Biochemist: The site on this Rrf2 family transcriptional regulator mixes greasy side chains with charges and exposed backbone. How does a helical minibinder cover the grease without stranding polar groups?

The target reads: MIFSKKCEYGLQTVLLLSTLPYGATLSTGEISSVLTIPKDFTGKILQELVTAGLVDSRRGNGGGFGLVQPASKIKLIDIIDALDGLDIFNFCILGFKRCNPDNPCPVHHEWDGLRQMVYELFSSTSLEDIKDRSVKKIENLFNDEIKLRMEATEEINKSKLSA

The starting binder reads: PRSDPPARARFRRILRRILRLANRPGRSPSTRAALTAIFRELLGIYFFIFGVDELSEEDRELFDRWLERWERAAERDR

The two are predicted to dock like this:
């Protein structure tokens, strides 16, 4: 396994938050419900994302979680680093141990090239580059209350830009 | 469907390279199993991020045929 389940759900969580209008948030329960992830696991993921500075926890009326930076400034590698760390790019494919150049596994050279390609893909790909498909799919999962709140936030944002 | 974004094309190229590496003659069963596990994980991530309809028909047919061949090979080795 290259990526943990925590990391996979973390990617889903950050993609969901990237679809929100600027300033909008979702609670732990709303995220858990939309993505169908156990609520306590969702809370742990969000806490790690907050610690890594990718997600902000907000208090007050409407509280919840949102992205710290725009989707265009968040790379896929940032999410991997926050949740699993980057050691996965150093592991031997056959034993999930660190690769040793002095005693390489049978596919060491082919795997080394392949994991570099994966690393470069995740380092150069932003959430903005991929979210078009995810926005449409995720919007279909929102309940009516969430939809109305996001629409109201969008209208407020438009009036601020027009003024 | 929309034109093929660079990130999706690069991800599919990685998937194709894993298939070629797994299918090289002389691969041990354990090496092929490890490469197949990696392919399934990355393919799952690809489908989650980009959706199943974001594969070309050619790529869909290639990936489906390879998974079918792997299942047959595993059955014969039992």
């Amino acid at each position: 396994m290259i990526f943990s389940k925590k990391c996979e759900y973390g990617l889903q969580t950050v993609l969901l938050l990237s679809t929100l209008p600027y300033g909008a948030t979702l609670s732990t329960g709303e995220i858990s419900s939309v993505l169908t992830i156990p609520k306590d696991f969702t809370g742990k993921i969000l806490q790690e994302l907050v610690t890594a500075g990718l997600v902000d926890s907000r208090r007050g009326n409407g509280g919840g979680f949102g992205l710290v930076q725009p989707a265009s400034k968040i790379k896929l590698i940032d999410i991997i680093d926050a949740l699993d760390g980057l050691d996965i790019f150093n592991f031997c494919i056959l034993g999930f141990k660190r690769c040793n150049p002095d005693n390489p596994c049978p596919v060491h050279h082919e795997w080394d090239g392949l994991r570099q390609m994966v690393y470069e893909l995740f380092s150069s790909t932003s959430l903005e580059d991929i979210k078009d498909r995810s926005v449409k799919k995720i919007e279909n999962l929102f309940n009516d209350e969430i939809k109305l709140r996001m629409e109201a936030t969008e209208e407020i944002n438009k009036s601020k830009l027009s003024a | 469907p929309r034109s093929d974004p660079p990130a999706r094309a690069r991800f599919r190229r990685i998937l194709r390279r894993i298939l070629r590496l797994a299918n090289r003659p002389g691969r041990s069963p354990s090496t092929r199993a490890a490469l197949t596990a990696i392919f399934r994980e990355l393919l799952g991530i690809y489908f989650f991020i980009f959706g199943v309809d974001e594969l070309s028909e050619e790529d869909r047919e290639l990936f489906d045929r390879w998974l079918e061949r792997w299942e047959r090979a595993a059955e014969r080795d039992r």

Structural biologist: Every structure and effect on binding here is a computational judgment, not a measurement. Each mutant is compared with the template, the best design so far. Mutations are in the binder; the partners we name belong to the target.

Biochemist: Take R2K, E41V, I49W and F50W. R2 grazes target D132, E41 bonds to I2's backbone, and I49 and F50 lean on I130.

Structural biologist: By the model, this mutant is far less likely to bind, and its placement is uncertain. Adjacent tryptophans may overcrowd the second helix's end.

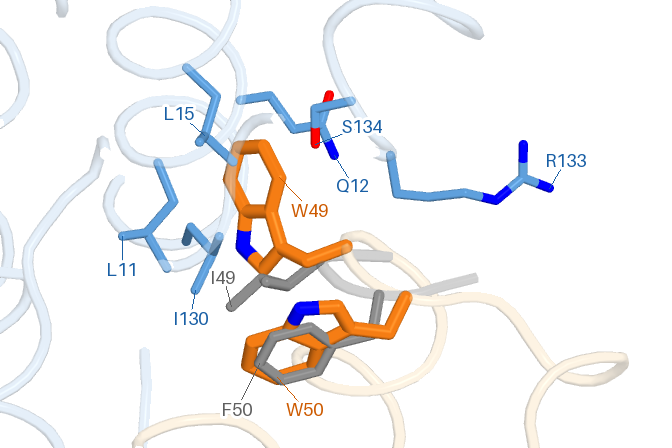
I49W and F50W overlaid on the template's pose near target I130 and S134, with old side chains gray, new ones orange and target residues blue. These views use one predicted model apiece and draw its polar contacts as dashes; the description keeps to bonds found in a majority of the models.

Biochemist: What about F11Y with L35R? F11, in the first helix, meets target L121 and F122; L35, in the second, meets I93.

Structural biologist: Binding becomes far less likely, with no reliable pose predicted. Both add polarity to greasy contacts, and arginine's charge is probably the costlier.

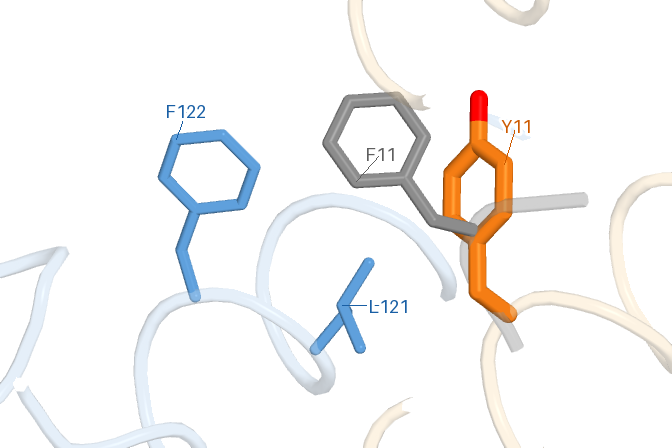
F11Y beside target L121 and F122.

Biochemist: And A7K with I45Y? A7 touches target T125, and I45 touches F3.

Structural biologist: The model finds binding about as likely, so the template stays. K7 forms a salt bridge with D129 and Y45 adds L11, but F50 leaves I130. Gains and losses may cancel.

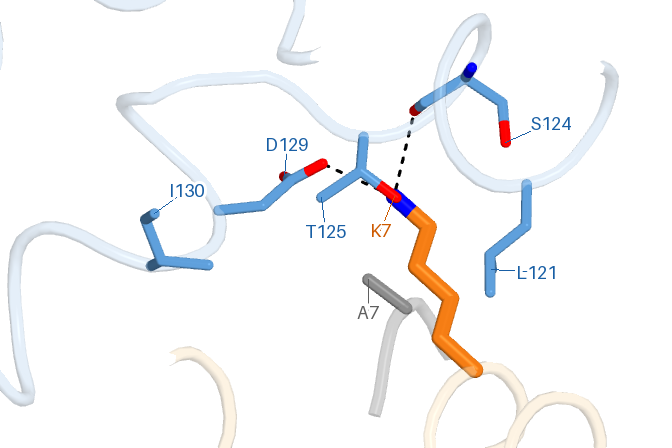
A7K near target L121, T125 and D129.

Biochemist: F11M and L21N? The ring sits against target L121 and F122, the leucine against E110.

Structural biologist: That is less likely to bind, and the model cannot place it reliably. Trading a rigid ring for a flexible chain, and leucine for a short amide, may sacrifice nonpolar fit.

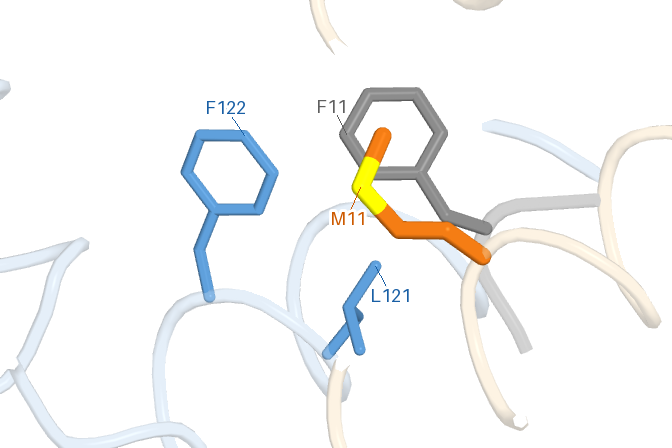
F11M beside target L121 and F122.

Biochemist: D4E and S30E? Loop residue D4 has no steady partner, and S30 brushes target L94.

Structural biologist: This one is more likely to bind, by the model, and becomes the template. E4 stays free, while E30 lies against K97. Opposite charges may help, though no salt bridge appears.

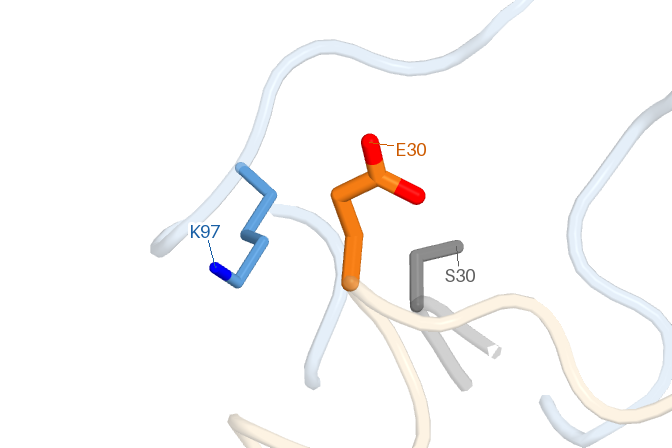
S30E beside target K97.

Biochemist: F11Y, I18M, R24K and A34I? In order, the originals contact the target's L121 and F122, L114, E110 through a salt bridge, and I93.

Structural biologist: The model makes binding less likely. Y11 and M18 keep their partners, but K24 drops the bridge, I34 shifts to L94, and binder L35 loses I93. Lysine's shorter reach or isoleucine's bulk could be responsible.

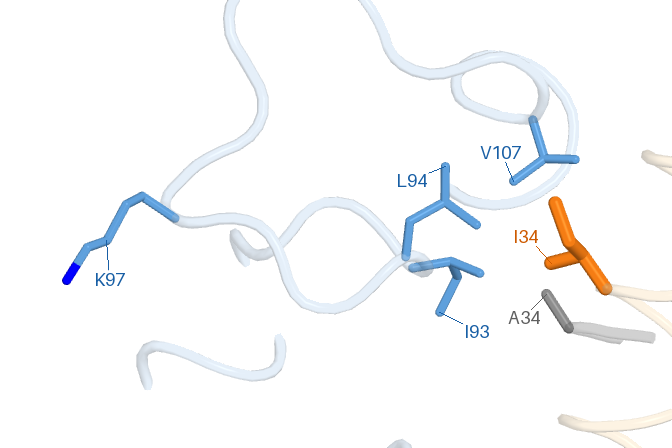
A34I near target I93 and L94.

Biochemist: L42V and F50L, where the originals cover target F3 and I130?

Structural biologist: Far less likely to bind, the model says, with no dependable pose. Both remain hydrophobic but shrink, so they may leave gaps.

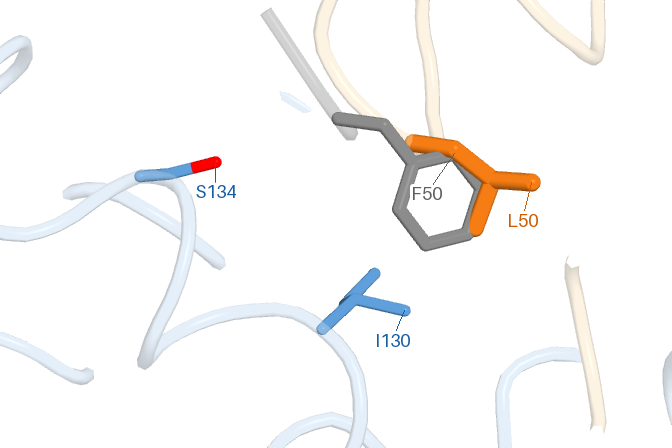
F50L near target I130 and S134.

Biochemist: R2E, R10F, E30V and F50S? R2 is free, R10 lies on target L121 and bonds to S124, E30 meets K97, and F50 meets I130.

Structural biologist: Predicted binding is far less likely, and the pose is unresolved. Phenylalanine cannot make arginine's hydrogen bond and serine offers little grease, but the causes are entangled.

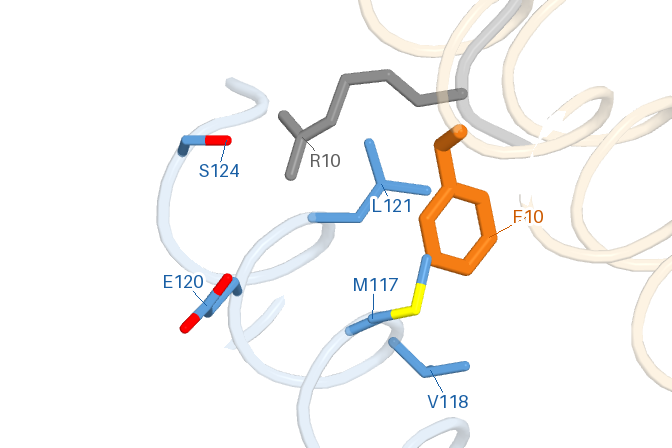
R10F near target L121 and S124.

Biochemist: L21M and F48I? L21 touches target E110, while F48 rests on Q12 and L15.

Structural biologist: The model rates the pair more likely to bind, and both enter the template. M21 adds L114, and I48 contacts E8, L11 and Q12. Binder L42 also gains V118, I49 gains L76, and E54 meets R133. Shedding the ring may let the second helix settle, though methionine could contribute too.

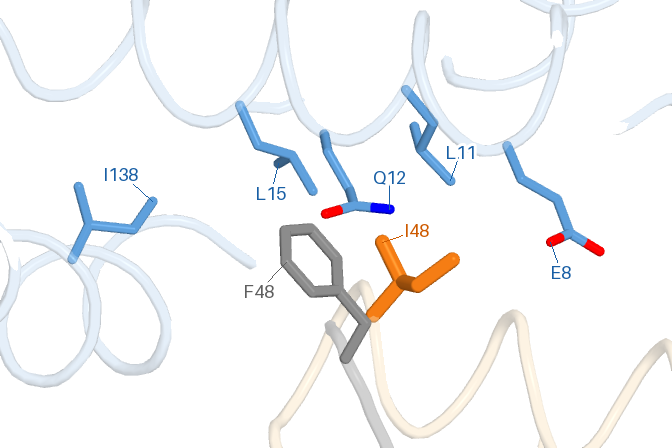
F48I near target E8, L11, Q12 and L15.

Biochemist: F11W, R17P, I38R and I48V? F11 holds target L121 and F122, R17 lies along M117, I38 nestles among I2, I93 and W111, and I48 sits by L11.

Structural biologist: By the model, far less likely to bind. W11 and R38 gain hydrogen bonds, to T125 and I93's backbone, but P17 loses contact and V48 only skims the surface. Proline in a helix and charge in a greasy pocket probably outweigh those bonds.

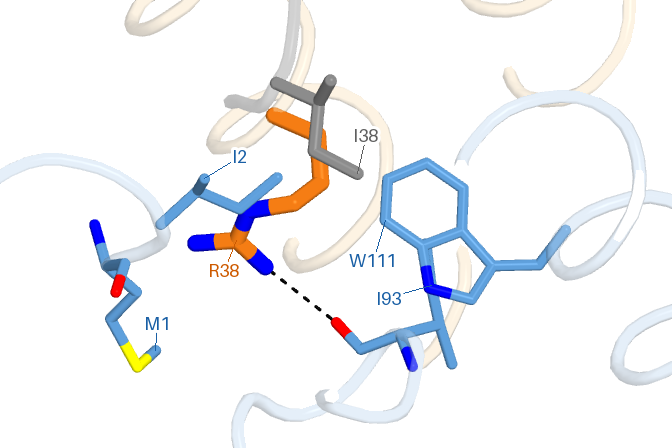
I38R among target M1, I2, I93 and W111.

Biochemist: L35I and L42K? L35 contacts target I93; L42 contacts F3 and V118.

Structural biologist: The model finds no convincing pose and calls binding far less likely. Burying lysine's charge seems a bigger penalty than rearranging leucine's branch.

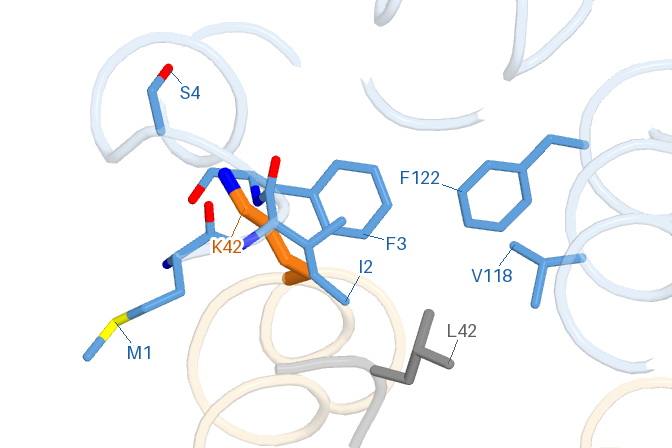
L42K overlaid on the template's pose near target F3 and V118.

Biochemist: E41H and F50N? E41 hydrogen-bonds to the target backbone at M1, I2 and F3, and F50 covers I130.

Structural biologist: Binding is less likely in the prediction. H41 keeps the bond to F3, while N50 merely grazes R133. I suspect the lost hydrophobic cover on I130.

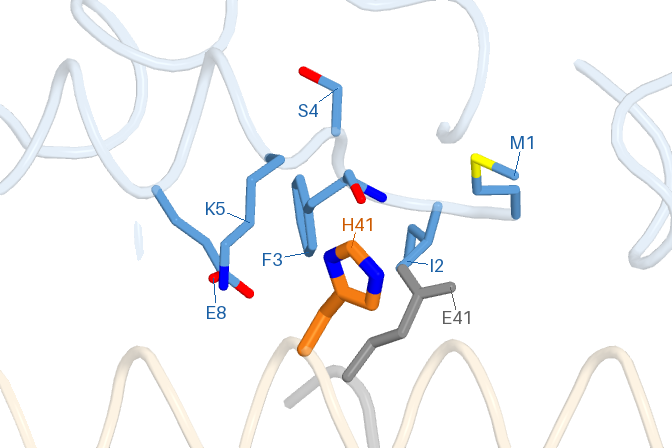
E41H beside target M1, I2 and F3.

Biochemist: F11M, R17I, R27E and L42K? F11 meets target L121 and F122, R17 meets M117, loop residue R27 pairs with E110, and L42 meets F3 and V118.

Structural biologist: This combination is far less likely to bind, and its modelled placement is unreliable. Besides lysine's possible burial, E27 could repel E110.

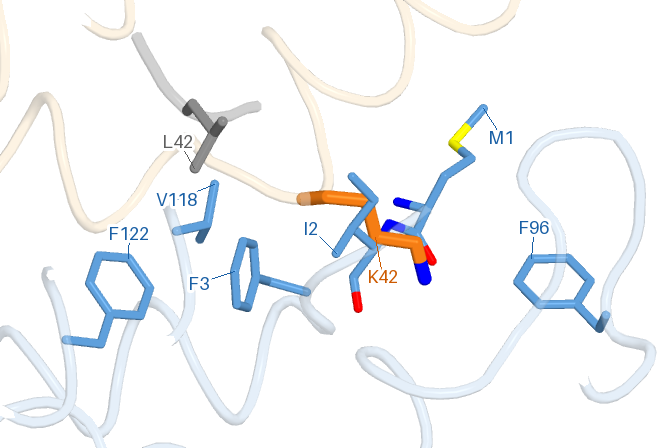
L42K overlaid on the template's pose near target F3, V118 and F122.

Biochemist: A9R and R17M? A9 has no steady partner, and R17 runs along target M117.

Structural biologist: The modelled chance of binding is essentially unchanged, so neither is kept. R9 stays free and M17 adds L114, while binder I45 loses L11. Position 17 apparently needs its carbon chain more than its charge.

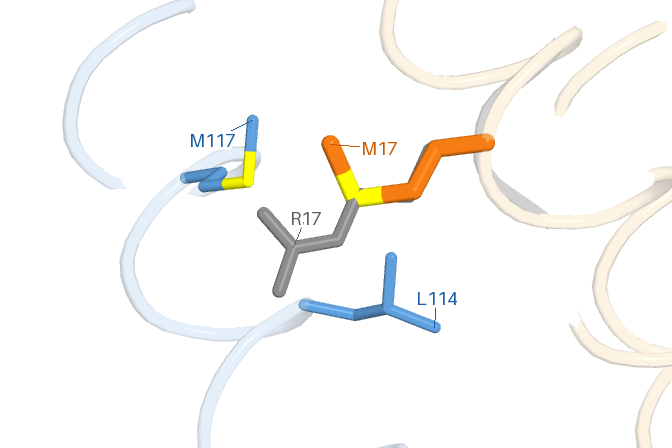
R17M beside target L114 and M117.

Biochemist: R27W and E41R? These replace the salt bridge to target E110 and the glutamate bonded to the target's N-terminal backbone.

Structural biologist: Less likely to bind, according to the model. W27 touches P106 and V107. R41 bridges to E8 but approaches the like-charged K5, and binder I48 loses L11. Repulsion or bulk may offset the new bridge.

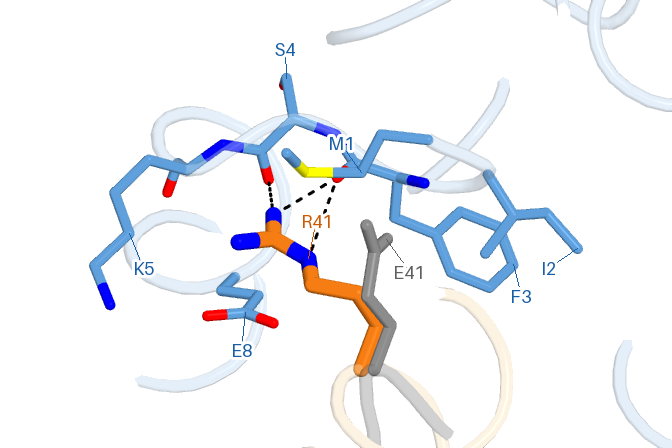
E41R near target F3, K5 and E8.

Biochemist: L42K with E54D? L42 lies against target F3 and V118, and loop residue E54 forms a salt bridge with R133.

Structural biologist: The prediction is far less likely binding, without a trustworthy pose. Aspartate may fall short of R133, but lysine at 42 is the recurring suspect, though never tested alone.

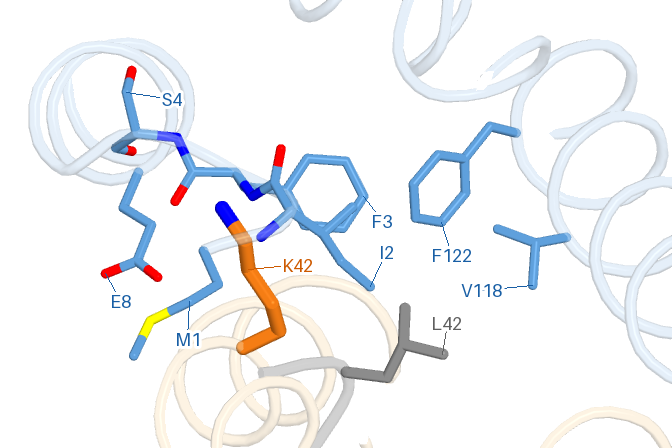
L42K overlaid on the template's pose near target F3 and V118.

Biochemist: I45T and E54L? I45 covers target F3 and L11, while E54 pairs with R133.

Structural biologist: The model judges it less likely to bind. T45 only brushes F3 and F122, L54 has no steady partner, and binder A34 and L35 lose I93. The second helix seems to loosen.

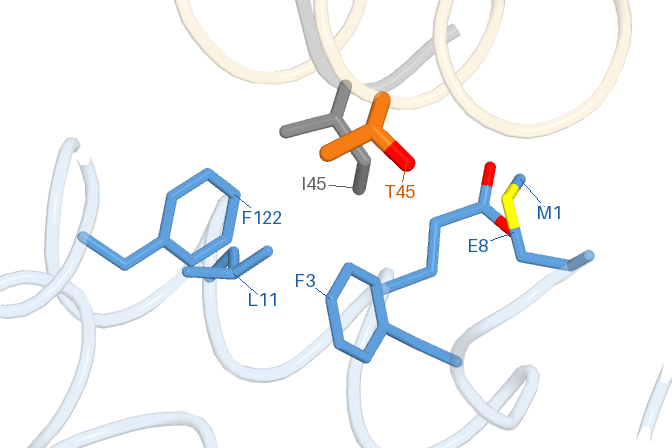
I45T near target F3, L11 and F122.

Biochemist: P1S, R8M, R27L and E41S? P1 is free, R8 sits near like-charged target R133, R27 pairs with E110, and E41 bonds to the N-terminal backbone.

Structural biologist: This mutant is more likely to bind, by the model, and all four are kept. S1 stays free, M8 grazes R133, L27 grazes V107, and S41 retains the bond to F3's backbone. Binder S3 gains a backbone hydrogen bond with R133, and M21 reaches V107 and W111. Relieving repulsion at R133 plausibly helps, but no mutation is isolated.

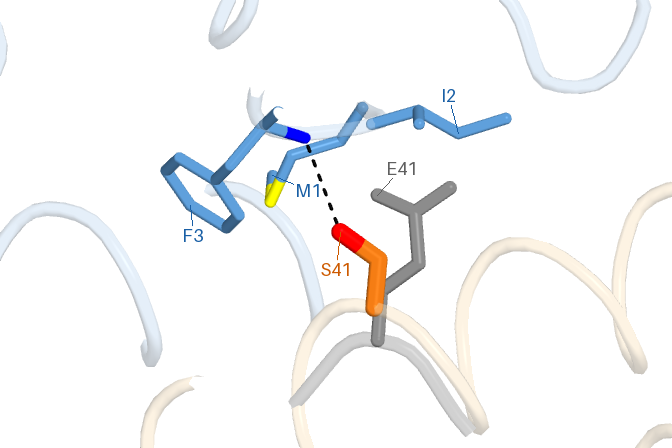
E41S beside target M1, I2 and F3.

Biochemist: Which design comes out best?

Structural biologist: That last one, carrying P1S, D4E, R8M, L21M, R27L, S30E, E41S and F48I. Its predicted interface is confident, and by the model it is far more likely to bind than the start.

It reads: SRSEPPAMARFRRILRRILRMANRPGLSPETRAALTAIFRSLLGIYFIIFGVDELSEEDRELFDRWLERWERAAERDR

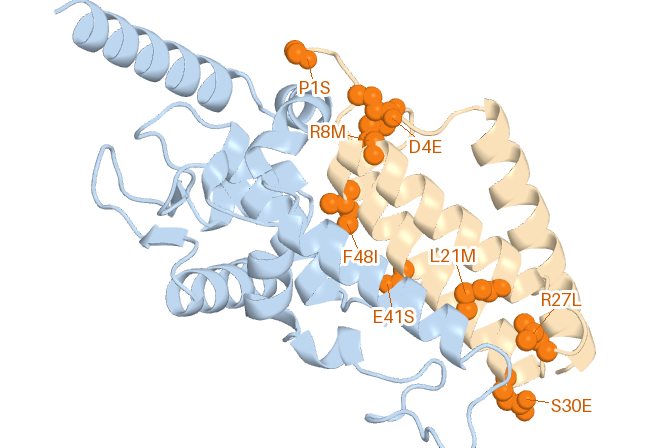
The final complex, with the target pale blue, the binder pale orange and side chains that differ from the start as orange spheres.

Biochemist: So what does this target want?

Structural biologist: The predictions favor a well-fitted hydrophobic core. On the binder's first helix, F11, I14, I18 and M21 cover the target from V107 to F122. On the second, A34 and L35 meet I93, I38 meets W111, L42 and I45 meet F3, I48 meets L11, and I49 and aromatic F50 meet I130.

Around the rim, they favor small, polar S41 by the target backbone, a neutral residue at 8, and complementary charges: binder R24, D53 and E54 against target E110, K137 and R133. Since mutations always came in groups, the warnings are inferences: avoid charge at 35, 38 and 42, proline in the first helix, and smaller side chains at 42, 45 and 50.